Biochemist: The target is a CheW-like domain-containing protein from Thiotrichaceae.

Its sequence is: MEQTAFCYKTGDYHIVLEEGMRSELMMLDKIYPVPFAPDWCAGLAAVRGELFPVLDMHRVLFDQNRPEQPYLLCLRHESFEPIIIGCDSLPGQTDIHHTGTSEHIPGLPGWIRHAWSTDDKVYLGADHARLFRTLLVNQKR

The starting minibinder is: SPSIDSREALEEQGESLLKILESLGFEVDSEGIARYDDKVLSASVEGNQLYLKVKADDGYREEYPLVDKLYIEEVHRNR

Here is the predicted structure of the unmutated complex.
């Protein structure tokens, strides 16, 4: 049984990828704007010649402007078409067995399954497929 | 011919773009016109460039170049 998962930083939170999620780290090159797109859509980015939407997680979680994000994380899962997110810092790994303290953070959205803290960091166990189905239309394959 | 291959690659990216627009809430018709409220967008390949164009009732207003033909060819050539 795997006991670690990748996570990416959004503000003061470390968002943990769920089981079955594949991720590919990239350096930011260009984000192509999409006129009239929802404000949580930062635009499009290319991965080996294919375009994918870039989601602004600072807008999703905080309704705030994002900081400079030099890294992109391309998320792939059988439940949705690939989606890219920006990372505040280089993604890392964390132990999902919850060796830290369980947290009750009011106001977290329903796609956050649970929260915990360790070493002064707050981790959010996430269901990105649920989030993406809420934001994006027609996610069937 | 390289120009034919490049056009096909850009056209495939145009189709992918329409699917992305649809997922963002645009309604895309069979002619490739994306609508969101009273706003109209289209994807087109002109010359060596994929564009996302904003269309008003009296014609196009703005163009947004997306994937460059040269970038696509360079990526494929390095395979």

Structural biologist: Every structure and every verdict on binding here is computed rather than measured.

Biochemist: What would you expect the binder mutations E22->K and L50->F to do to binding?

Structural biologist: Probably weaken it, so the start remains the best design so far. In helix 1, glutamate and lysine alike only graze the target's V137. In strand 4, phenylalanine loses leucine's faint contact with the target's L51. A new salt bridge from binder K19 to target E81 apparently doesn't compensate, and neither mutation can be blamed alone.

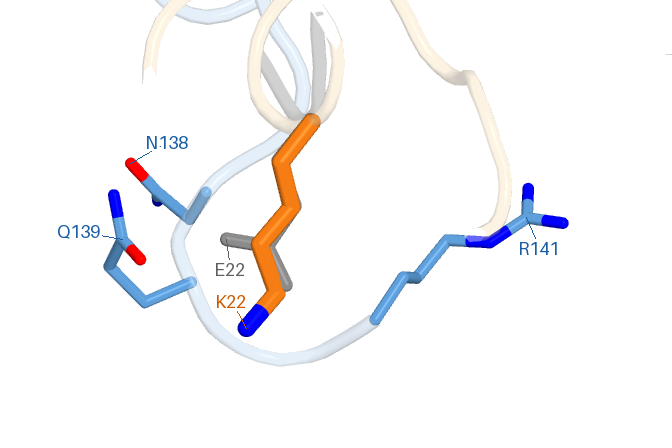
E22->K near target N138, Q139 and R141, with the old side chain gray, the new one orange and the target's residues blue. Only one of the repeated predictions is pictured each time, with dashes for its possible hydrogen bonds; a bond that most other predictions lack is treated as absent in the text.

Biochemist: How does the L52->S variant stack up against the best design so far?

Structural biologist: Far behind it in predicted binding. The leucine, in strand 4, rests against the target's V34 and P35, and with serine the binder can't be placed reliably. A small polar side chain probably leaves that hydrophobic loop poorly covered.

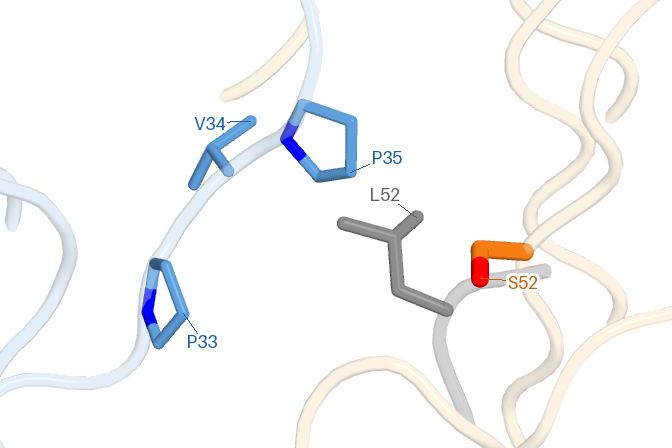
L52->S beside target P33, V34 and P35.

Biochemist: Would L24->M with L52->R be worth keeping?

Structural biologist: No, predicted binding declines sharply. Binder L24, in helix 1, sits against the target's W40 and C41, and binder L52 against its V34 and P35. The variant has no dependable binding mode. Burying arginine's charge is a plausible cause, but methionine may contribute.

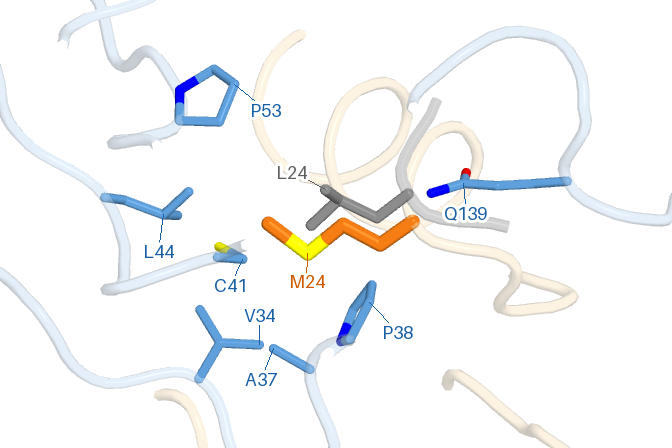
L24->M among target V34, P38, C41 and L44.

Biochemist: What should L52->M and L66->W do to binding, if anything?

Structural biologist: Probably nothing, so neither is carried forward. Methionine keeps the contact with target P35 but lets go of V34, while tryptophan in strand 5 meets target Y32 as leucine did. Both remain hydrophobic, which may be why the pair is tolerated.

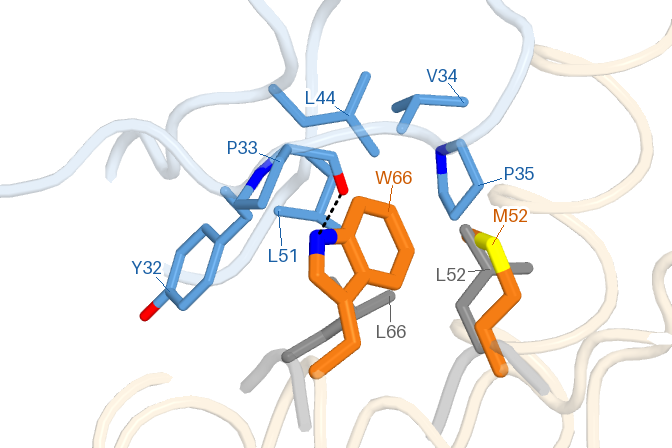
L66->W and L52->M near target Y32, V34 and P35.

Biochemist: Where does L24->G stand against the best design so far?

Structural biologist: Far behind, by prediction. Glycine removes the side chain that meets the target's W40 and C41, and no convincing complex emerges. It probably leaves a hole in the interface and may also loosen helix 1.

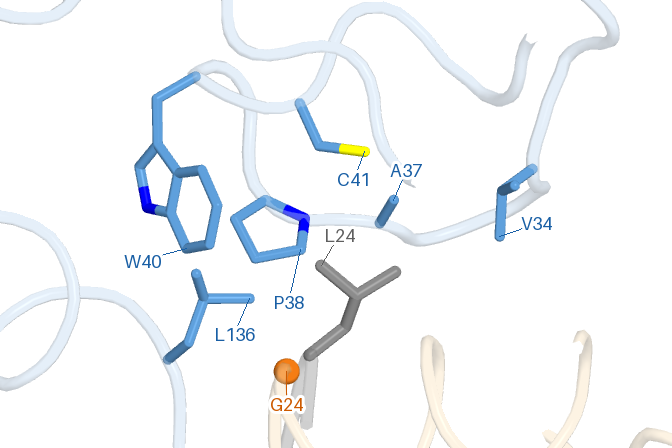
L24->G, laid onto the earlier design's pose, near target W40, C41 and L136.

Biochemist: If Q13->M and F26->E were adopted, would they be worth keeping?

Structural biologist: No, modelled binding falls steeply. Binder Q13, in helix 1, hydrogen-bonds to the backbone of target G49 and L51, and binder F26, in a loop, lies against target F36. The variant's placement is uncertain. Putting a charge against an aromatic ring looks costly, though I can't separate the two mutations.

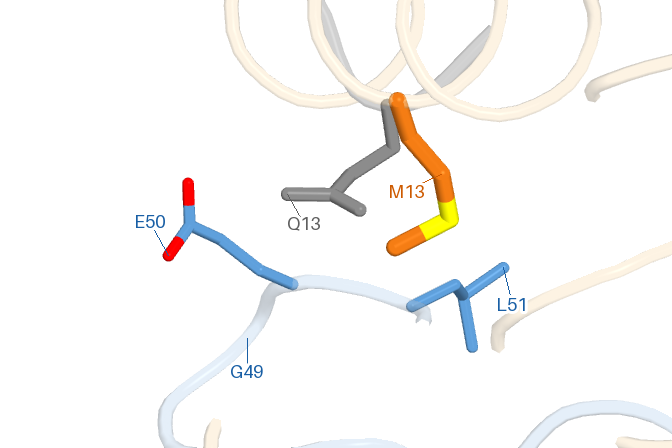
Q13->M beside target G49, E50 and L51.

Biochemist: What effect would you expect from L21->F?

Structural biologist: Probably weaker binding. Either residue at this helix 1 position only brushes target V34, but the neighbors rearrange: target L51 loses binder I20 and gains packing from binder Q13 and L17. The ring may alter how the helix is seated.

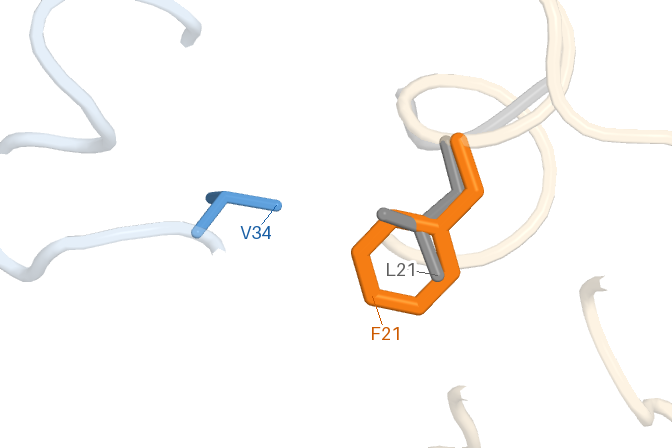
L21->F near target V34.

Biochemist: How does L41->Q compare with the best design so far?

Structural biologist: It is predicted to fall behind. The leucine, in strand 3, covers the target's P35 and F36. Glutamine instead hydrogen-bonds to that proline's backbone, and the binder shifts position. The new bond seems a poor trade for hydrophobic contact.

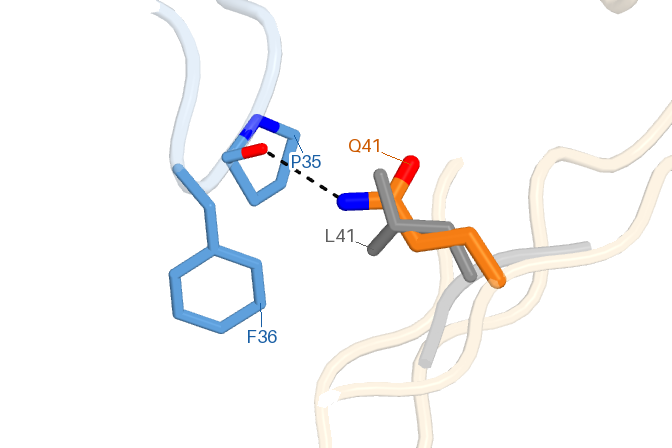
L41->Q beside target P35 and F36.

Biochemist: Would you keep Q13->H together with L41->F?

Structural biologist: No, computed binding is much weaker. Histidine touches target G49 and keeps the hydrogen bond there, but loses the one to target L51. Phenylalanine reaches target F36 but not P35. Binder F26 and V54 also lose contact with those two residues, respectively, so a looser hold on that loop may explain the pair's result.

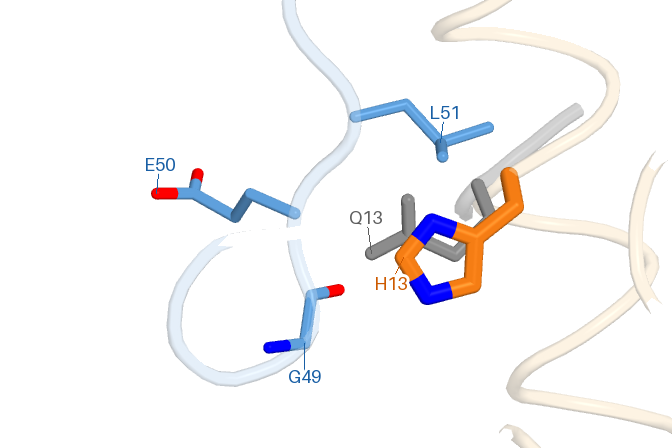
Q13->H beside target G49, E50 and L51.

Biochemist: What is L24->A likely to do to binding?

Structural biologist: Probably weaken it greatly. As with glycine, no reliable complex appears once the leucine against target W40 and C41 is gone. Alanine suits helices well, so missing hydrophobic bulk explains both variants better than a loosened helix does.

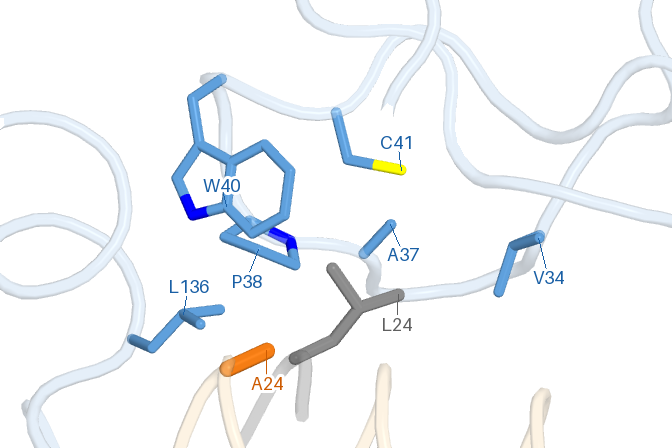
L24->A near target W40, C41 and L136.

Biochemist: How does L66->F measure up against the best design so far?

Structural biologist: Roughly level in the predictions, and it isn't adopted. Leucine leans on target Y32, whereas phenylalanine only skims it. Taken with the tryptophan variant, this suggests that the position accepts various large hydrophobic side chains.

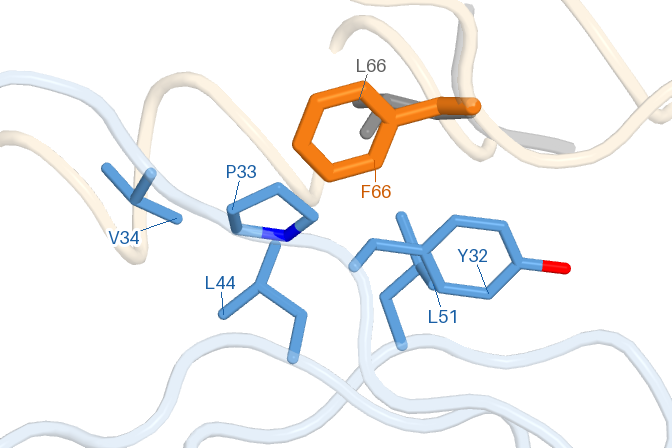
L66->F near target Y32, P33 and L51.

Biochemist: Would N48->D and Y64->V be worth keeping?

Structural biologist: Yes, predicted binding improves, and this becomes the best design so far. Binder position 48, in a loop, makes no lasting target contact either way. In strand 5, tyrosine meets target P35, while valine meets both P33 and P35. Binder L66 also gains target L51, and binder Y71 gains target A46. Valine favors strands and may fit the prolines more snugly, but the credit belongs to the pair.

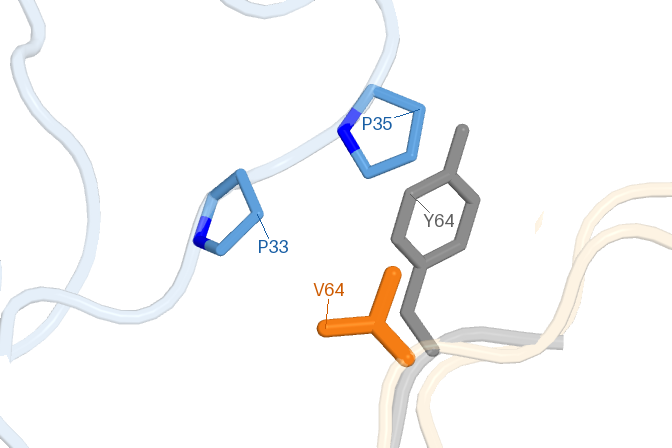
Y64->V beside target P33 and P35.

Biochemist: On that new background, what would you expect from E22->R and L52->M?

Structural biologist: Probably much weaker binding. Arginine, like glutamate, stays at the fringe near target V137. Methionine again gives up target V34, and binder V64 loses target P33. Methionine is tolerated in the earlier pair, which casts suspicion on arginine, but the background differs too.

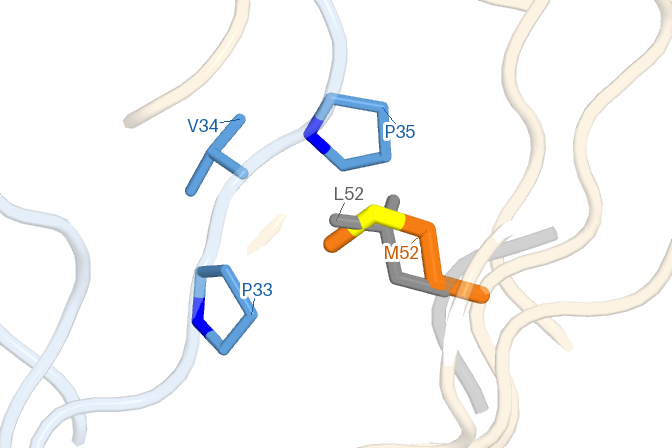
L52->M beside target P33, V34 and P35.

Biochemist: How does E22->S with G25->Y stack up?

Structural biologist: Far behind the best design so far, as modelled. Both original residues make only glancing contact with target V137, and the variant has no trustworthy placement, so contacts don't explain it. The binder loop at position 25 may need glycine's small size or flexibility, or the lost charge may matter.

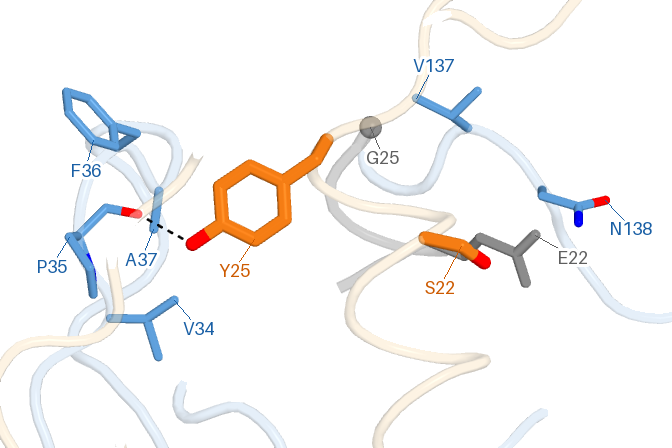
G25->Y and E22->S near target F36, V137 and N138.

Biochemist: Is L21->V one to keep?

Structural biologist: No, binding is expected to decline. Valine, like leucine, hardly reaches target V34, so the contacts offer no explanation. With both a larger and a smaller replacement doing worse, leucine may simply fit best within the binder's own fold.

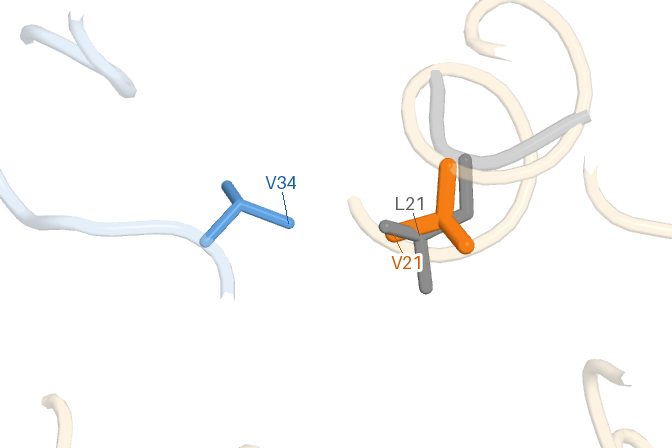
L21->V near target V34.

Biochemist: What would Y36->A and L70->A do to binding?

Structural biologist: Probably strengthen it, and both are carried forward. These binder positions, in strand 2 and helix 2, have no persistent target contact before or after, and binder Q13 even loses its hydrogen bond to target G49. The contacts don't account for the gain.

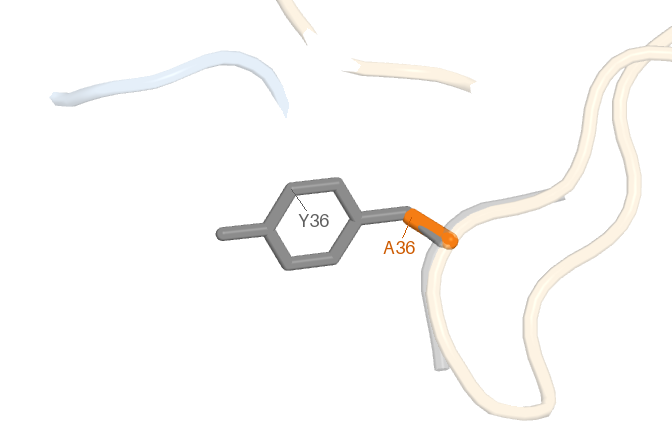
Y36->A on the binder, with no target residue close enough to be drawn.

Biochemist: Where does Q13->I stand against the best design so far?

Structural biologist: Ahead of it in predicted binding, so it takes over. Glutamine touches target E50 and hydrogen-bonds to the backbone of target L51, whereas isoleucine nestles against that leucine. Binder L17 gains target L44, binder F26 gains target A37, and binder Y71 hydrogen-bonds to the backbone of target R48, although binder L66 and V67 leave target L51. Hydrophobic contact here may seat helix 1 better. Methionine is hydrophobic too, but its earlier result is entangled with F26->E.

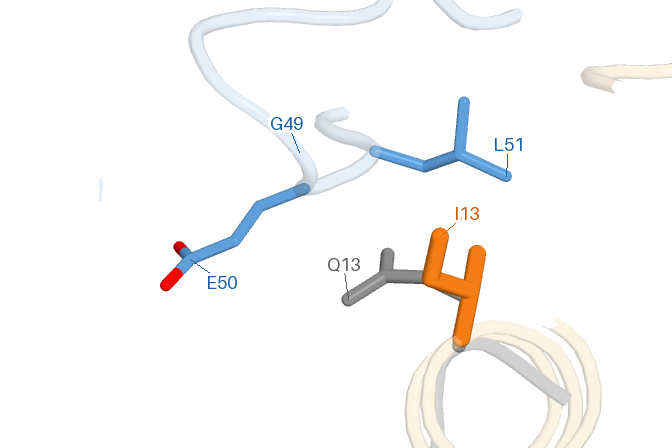
Q13->I beside target G49, E50 and L51.

Biochemist: Would E22->D be worth adopting?

Structural biologist: Not especially; predicted binding hardly changes, so glutamate stays. Aspartate trades a light touch on target V137 for a hydrogen bond to target N138. At the rim, competition from water probably makes such a bond worth little.

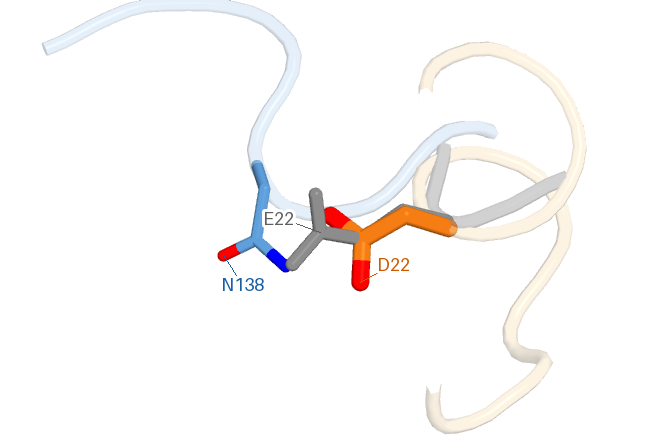
E22->D beside target N138.

Biochemist: Which design comes out best overall?

Structural biologist: The one carrying Q13->I, Y36->A, N48->D, Y64->V and L70->A. It is predicted to bind far better than the start, and its interface is modelled with confidence.

Its sequence is: SPSIDSREALEEIGESLLKILESLGFEVDSEGIARADDKVLSASVEGDQLYLKVKADDGYREEVPLVDKAYIEEVHRNR

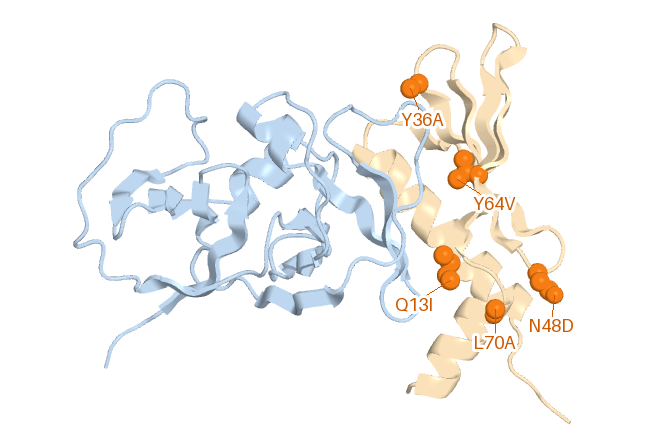
The whole final complex, with the target pale blue, the binder pale orange and the side chains that differ from the start as orange spheres.

Biochemist: So what does this target want from a binder?

Structural biologist: The predictions favor hydrophobic coverage of two neighboring surfaces. On one, binder helix 1 lays I13, L17 and I20 across the patch formed by target L44, L51 and P53, and sets L24 against target W40 and C41, where leucine's bulk seems essential. Binder S23 adds a backbone hydrogen bond with target V137.

The other is the target loop from Y32 to A37. It is covered chiefly by the binder's aliphatic L52, V54, V64, L66 and V67, with binder F26, K39 and Y60 gathered around target F36. From helix 2, binder Y71 and V75 reach target R48 and G49, the tyrosine hydrogen-bonding to their backbone.

The predictions also favor keeping leucine at binder positions 21 and 41, though neither is a main contact in the final model, and they allow latitude at 66. They argue against shrinking 24 or putting polar side chains at 41 or 52. Less certainly, since the evidence comes from paired mutations, they argue against a charge at 26, bulk at 25 and giving up the acidic side chain at 22.